Mutating a nanobody against a bacterial DUF5659 domain-containing protein

Target sequence: MKSIKQVLKNFNPVEDKYISRDFQAFGIWLAEEMEDYKNRGMWIRLAKINHRSILEKCLSFVKDSNADNKIALFLWKLKQLKTENAKTSDKDNKK

Starting nanobody, numbered sequentially like the target: EVQLVESGGGLVQPGGSLRLSCAASGRTSSILIMGWFRQAPGQEREFVALIVLSSGYTDYSDSAKGRFTISRDNAKNTVYLQMNSLKPEDTGVYFCAAFLYDEDGELYWGQGTQVTVSS

Co-folded model of the target and the binder:
């Protein structure tokens, strides 16, 4: 299992502005944690448009599950949390 | 491209039971997960239960655990929510939801079925 520091080490020249580095590295790390590196583009896009905290909740939920399709379950959980949080604060939100 | 139709809602006394059904049509072979949410007046939709159609893996909200059971009939493209020991706080519109991997990141929703738990 690769840490985010290991992913950052392997993430060579900055291809975009400094802003894209943070979400790119996190997205690549998610792809590795989900054993889905071939789809890293999807994980990077998710990291760009979602708060890190909600994605970490999804990862923790999926890792604790015995589901056969963990990628689908991750994506369902993300939509579930966004649906439930549309008008109410997440208790991990700094609000 | 996917349509979901809920049924089985109604008026029931506290302690009673209801069984909801959700029939899917359209691109049903592409559906990976189905589940239920509910919405009380003035509140957001809240998760109730999900089932992963390939394996039957299930997950429930804290409020549903021990009282509700989600199940599937893949031959009929239908999922069910058996609701036992119903309480007034279970009152709301129950929505079926479906997830397809290759969609724009939104759940497909049915129109909802009203469940009212009242004496």
């Amino acid at each position: 299992m690769k840490s985010i520091k290991q992913v950052l080490k392997n993430f060579n020249p900055v291809e975009d502005k400094y802003i894209s580095r943070d979400f790119q590295a996190f997205g690549i790390w998610l792809a590795e944690e989900m054993e889905d590196y071939k789809n890293r583009g999807m994980w990077i896009r998710l990291a760009k448009i979602n708060h890190r905290s909600i994605l970490e909740k999804c990862l923790s939920f999926v890792k604790d599950s015995n589901a056969d399709n963990k990628i689908a379950l991750f994506l369902w959980k993300l939509k579930q949390l966004k649906t439930e949080n549309a008008k109410t604060s997440d208790k991990d939100n700094k609000k | 491209e996917v349509q979901l139709v809920e049924s089985g809602g109604g008026l029931v006394q506290p302690g009673g039971s209801l069984r909801l059904s959700c029939a899917a049509s359209g691109r049903t072979s592409s559906i990976l997960i189905m589940g239920w949410f509910r919405q009380a007046p003035g509140q957001e939709r809240e998760f109730v239960a999900l089932i992963v159609l390939s394996s039957g893996y299930t997950d429930y909200s804290d409020s549903a655990k021990g009282r509700f059971t989600i199940s599937r009939d893949n031959a009929k493209n239908t999922v069910y929510l058996q609701m036992n020991s119903l309480k007034p706080e279970d009152t709301g519109v129950y929505f079926c939801a479906a997830f397809l991997y290759d969609e724009d990141g939104e759940l497909y929703w049915g129109q909802g079925t009203q469940v009212t738990v009242s004496s």

All structures and binding effects described here are computed predictions, and none has been measured.

What happens if the nanobody takes I33L and G35S in CDR1, with E106Y in CDR3? The trio is predicted to destabilize the complex severely, leaving no reliable pose. In the starting design, our baseline, Ile33 rests against the target's Ala72, Leu73 and Trp76, while Gly35 and Glu106 only graze the target. Reshaping that hydrophobic contact may be costly, but no mutation is tested alone.

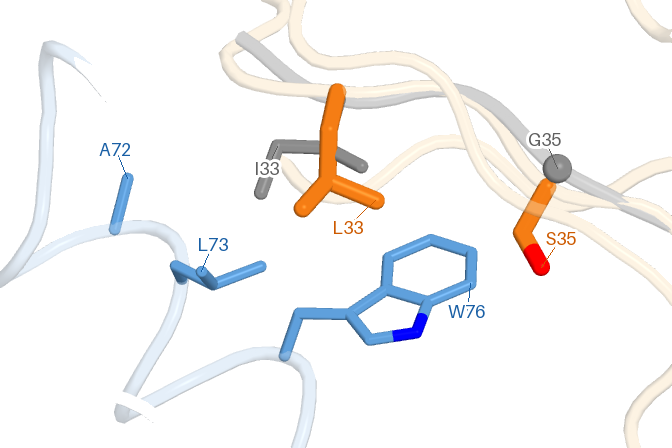
I33L and G35S overlaid on the earlier pose near Ala72, Leu73 and Trp76, with old side chains gray, new ones orange and target residues blue. Here and below, any dashes link polar atoms that lie close in one sampled model; a bond that most other predictions lack is treated as absent in the text.

How about D59L in CDR2, with A98V and L107N in CDR3? These are predicted to destabilize the complex greatly. Baseline Asp59 lies against the target's Phe61, Ala98 skims Trp76, and Leu107 meets Trp76 and Lys79. Polar asparagine may suit that greasy spot poorly, though without a trustworthy pose this is conjecture.

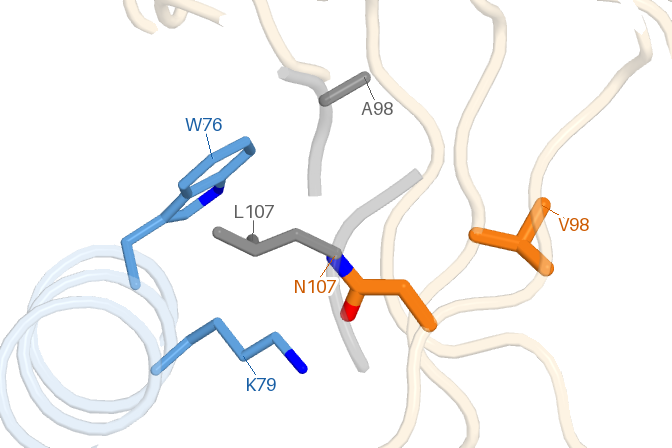
L107N and A98V beside target Trp76 and Lys79.

And A98T alone, in CDR3? Predicted stability stays about the same. Threonine brushes the target's Trp76 as lightly as alanine does, and neighboring Ala97 loses its contact there. We keep alanine.

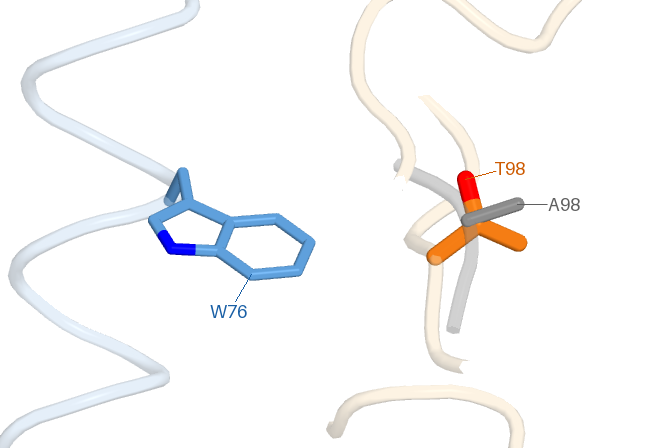
A98T beside target Trp76.

What does V52L do in CDR2? It is predicted to stabilize the complex. Valine hardly reaches the target's Asp68, whereas the longer leucine settles against Asn69 in the same loop. That reach seems to outweigh the contacts lost by Ile33 with target Leu73 and by Tyr101 with target Ile71. V52L joins the baseline.

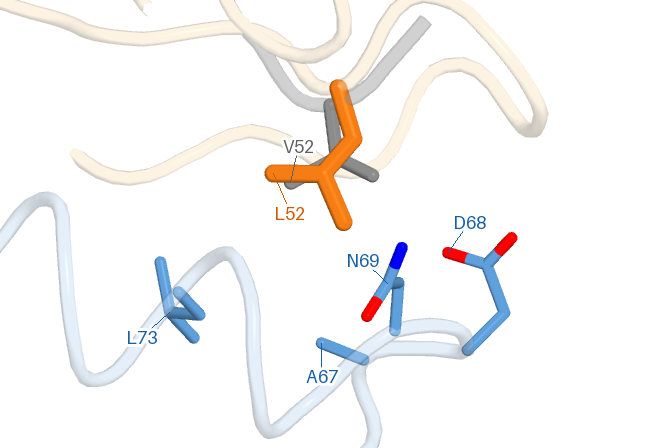
V52L with target Ala67, Asp68, Asn69 and Leu73.

Suppose CDR3 takes Y101P, G105V and E106D together? The prediction is essentially unchanged. Proline gives up Tyr101's hydrogen bond to the target's Asn39 and its packing on Met42 and Leu75. Val105 lacks glycine's backbone hydrogen bond to Lys79, and position 106 stays peripheral. Meanwhile the nanobody's Glu103 gains a salt bridge to target Arg45, perhaps offsetting the losses. The baseline stands.

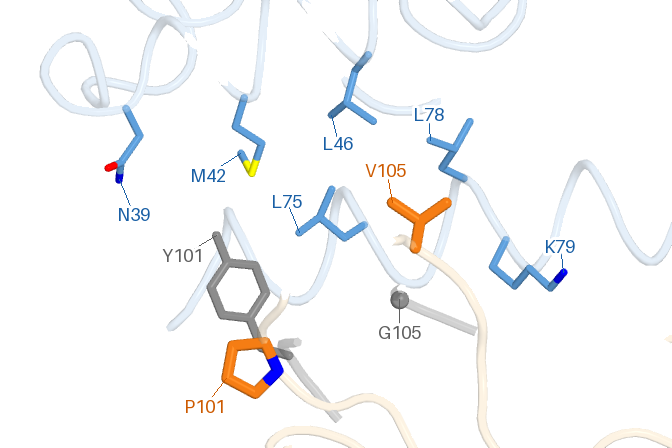
Y101P and G105V with target Asn39, Met42, Leu75 and Lys79.

Where do L52R, S54Y and Y57L in CDR2 lead? This round is predicted to destabilize the complex sharply, and no dependable pose emerges. In the baseline, Leu52 touches the target's Asn69, Ser54 hydrogen-bonds to Asp68, and Tyr57 spreads across Ser65, Asn66, Ala67 and Leu73. Leucine may be unable to replace that broad ring, but any of these mutations could be responsible.

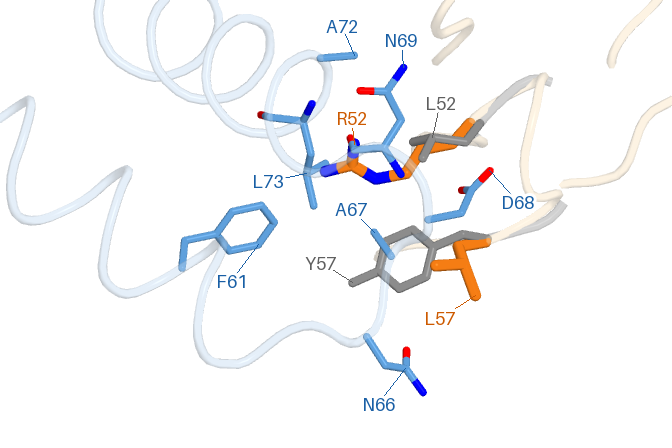
L52R and Y57L overlaid on the earlier pose, near target Asn66, Ala67, Asp68, Asn69 and Leu73.

What would you expect from F99D, Y101A and G105V in CDR3? Together they are predicted to stabilize the complex, and they enter the baseline. Phe99 had covered the target's Ala72, Leu75 and Trp76; aspartate keeps Trp76 and adds packing and a salt bridge with Lys79. Ala101 trades tyrosine's contacts for one with Ala72. The backbones of Val105 and Asp102 hydrogen-bond to Lys79, while Glu103 meets Met42 and pairs with Arg45.

The previous CDR3 round also had Val105 and the Arg45 bridge, with no net gain. That suggests a role for the new pairing with positively charged Lys79, although Asp99's effect is not isolated.

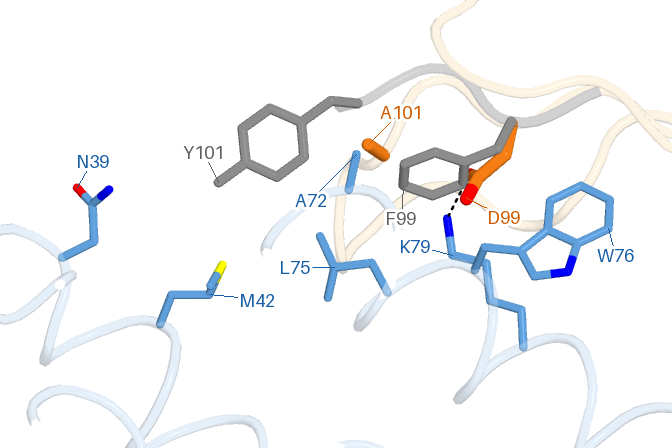
F99D and Y101A with target Met42, Ala72, Leu75, Trp76 and Lys79.

How do I33V, L52P and L107I, one in each CDR, fare? Heavy destabilization is predicted, with no credible pose. Baseline Ile33 and Leu107 both touch the target's Trp76, and Leu52 touches Asn69. Valine is shorter, isoleucine branches earlier than leucine, and proline constrains the backbone, so the fit could suffer in several places.

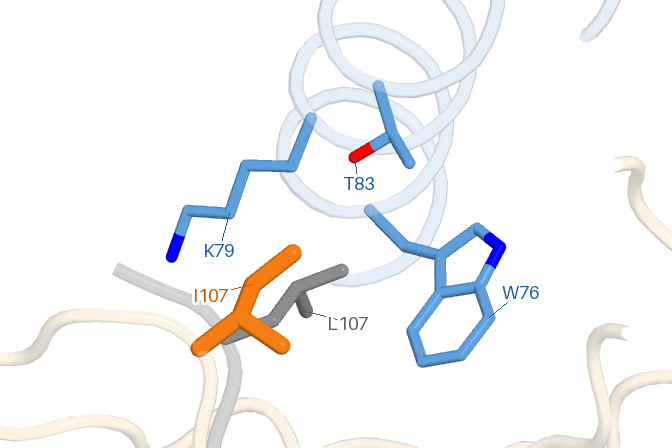
L107I overlaid on the earlier pose, near target Trp76, Lys79 and Thr83.

What about E103W in CDR3? It is predicted to leave stability much as it is. Glutamate touches the target's Met42 and forms a salt bridge with Arg45; tryptophan lies against both and reaches Leu46. Broader packing apparently makes up for the lost charge pair. Glu103 stays.

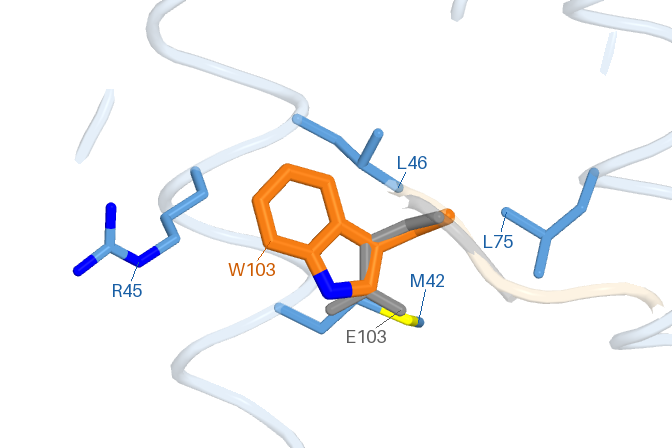
E103W with target Met42, Arg45 and Leu46.

Now take G35Y in CDR1, L52G in CDR2 and E103Q in CDR3: what follows? The set is predicted to destabilize the complex badly and yields no reliable pose. Tyrosine may crowd the target's Trp76, which Gly35 just skirts, and glycine removes the side chain touching Asn69. Glutamine cannot form the Arg45 salt bridge, but neither could the tolerated tryptophan, so charge alone is an unlikely explanation.

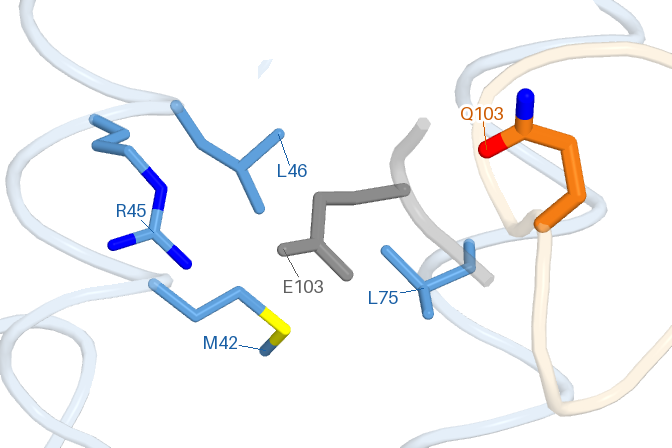
E103Q overlaid on the earlier pose, near target Met42, Arg45 and Leu46.

What comes of L32I in CDR1, with L52F and S55G in CDR2? This combination is predicted to stabilize the complex and becomes the baseline. Phe52 keeps leucine's contact with the target's Asn69 and extends to Ala72 and Leu73, while position 32 remains marginal. Both Ser55's and Ser54's hydrogen bonds to target Asp68 disappear, as does Ala97's contact with Trp76. The ring's wider hydrophobic coverage plausibly compensates, though the mutations share the credit.

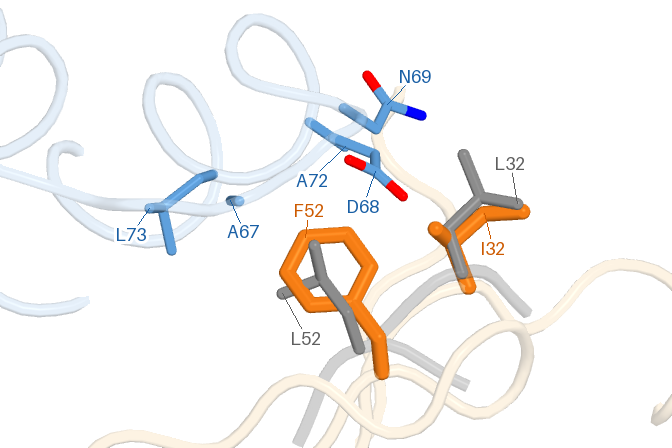
L52F and L32I with target Asp68, Asn69, Ala72 and Leu73.

What does D59V do by itself in CDR2? It is predicted to destabilize the complex drastically, leaving no convincing pose. Aspartate sits against the target's Phe61, seemingly a natural partner for valine, so the contacts don't explain this. Leucine here also belonged to a strongly unfavorable set, suggesting that the position needs polarity.

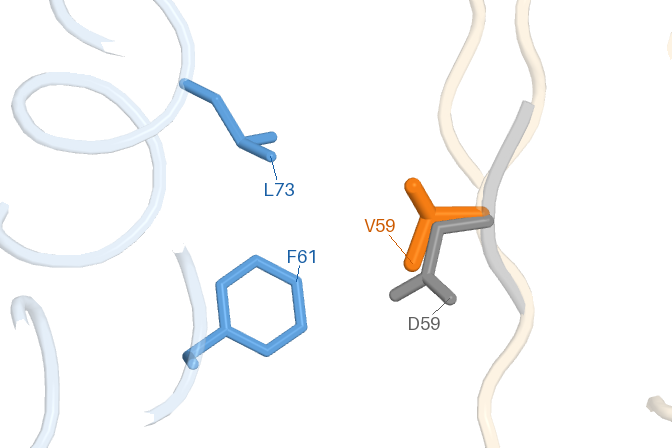
D59V overlaid on the earlier pose, near target Phe61 and Leu73.

And Y57T in CDR2, with D99E and A101Y in CDR3? The complex is predicted to be greatly destabilized, with no pose to trust. Threonine is probably too small to span the target's Ser65 to Ala67 as Tyr57 does. Glutamate keeps the charge facing Lys79 but lengthens the side chain, and tyrosine adds bulk where Ala101 meets Ala72. We cannot separate these effects.

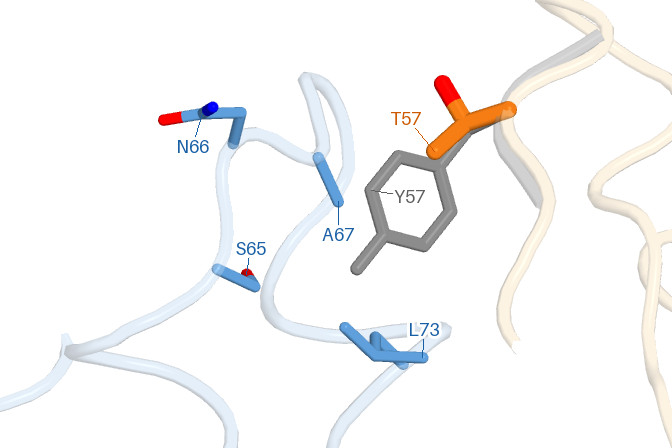
Y57T overlaid on the earlier pose, near target Ser65, Asn66, Ala67 and Leu73.

What if F52I in CDR2 accompanies D99F and A101Y in CDR3? The prediction is strong destabilization, without a dependable pose. The mutations remove the ring lying on the target's Asn69, Ala72 and Leu73, abolish the Lys79 salt bridge, and enlarge the residue beside Ala72. Phe99 and Tyr101 both sat at the starting interface, so their effect probably depends on their neighbors.

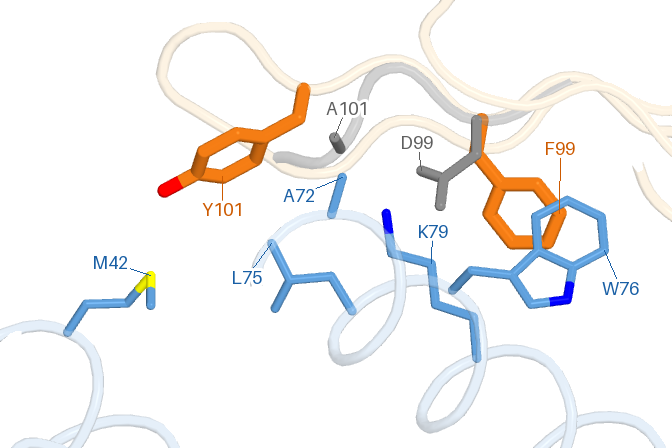
A101Y and D99F overlaid on the earlier pose, near target Ala72, Leu75, Trp76 and Lys79.

How does D59N behave in CDR2? Little change in stability is predicted. Asparagine rests on the target's Phe61 just as aspartate does. Set beside valine, this suggests that shape and polarity matter here more than charge. The baseline keeps Asp59.

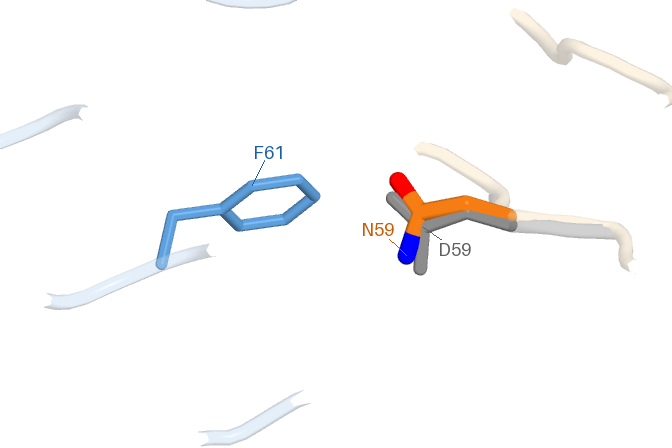
D59N beside target Phe61.

What does L107F bring to CDR3? The complex is predicted to be about as stable as before. Phenylalanine preserves leucine's contacts with the target's Trp76 and Lys79 and also reaches Gln80. There seems to be room for a ring but no reward, so Leu107 remains.

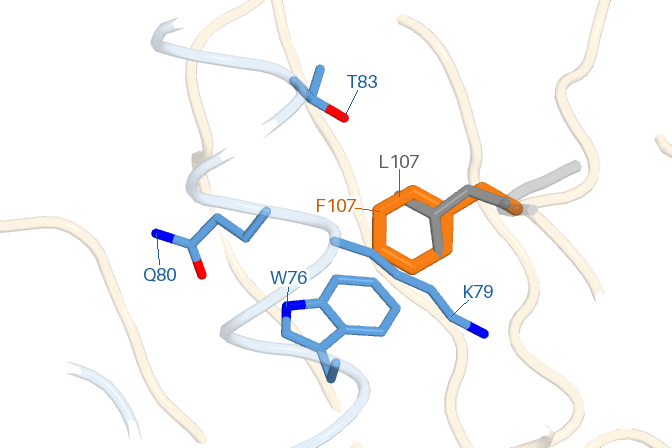
L107F with target Trp76, Lys79 and Gln80.

The best design therefore carries L32I, V52F, S55G, F99D, Y101A and G105V. It is predicted to form a far more stable complex than the starting nanobody, with a confidently modelled interface.

Final sequence: EVQLVESGGGLVQPGGSLRLSCAASGRTSSIIIMGWFRQAPGQEREFVALIFLSGGYTDYSDSAKGRFTISRDNAKNTVYLQMNSLKPEDTGVYFCAADLADEDVELYWGQGTQVTVSS

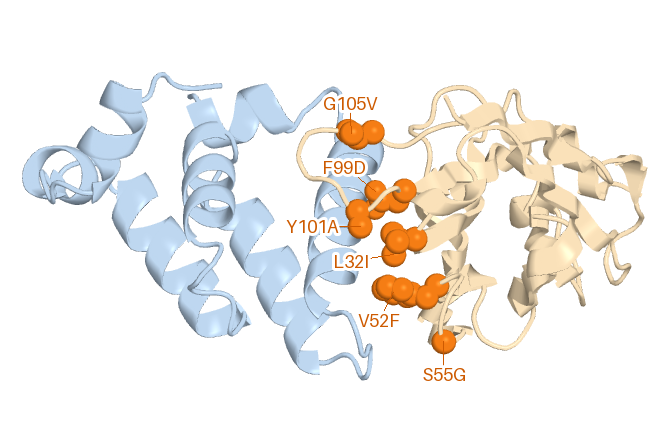
The final complex, with the target pale blue, the nanobody pale orange and side chains that differ from the start as orange spheres.

So what does this target want? The predictions favor hydrophobic cover around its helical Trp76, supplied by the nanobody's Ile33, Phe37, Phe47, Leu50 and Leu107, with Trp109 against Thr83. At 52 they favor a large nonpolar residue, with phenylalanine reaching Asn69, Ala72 and Leu73, and at 57 a tyrosine along the adjacent target loop.

In CDR3, the favored arrangement combines Asp99 and a small residue at 101 with backbone hydrogen bonds from 102 and 105 to the target's Lys79. Position 103 accepts glutamate or tryptophan beside Arg45, and 107 accepts leucine or phenylalanine. At 59, the predictions favor aspartate or asparagine and argue clearly against valine. They also caution against shrinking 52 or 57, altering Ile33, enlarging Gly35 or returning tyrosine to 101, though those warnings rest on mutations made in combination.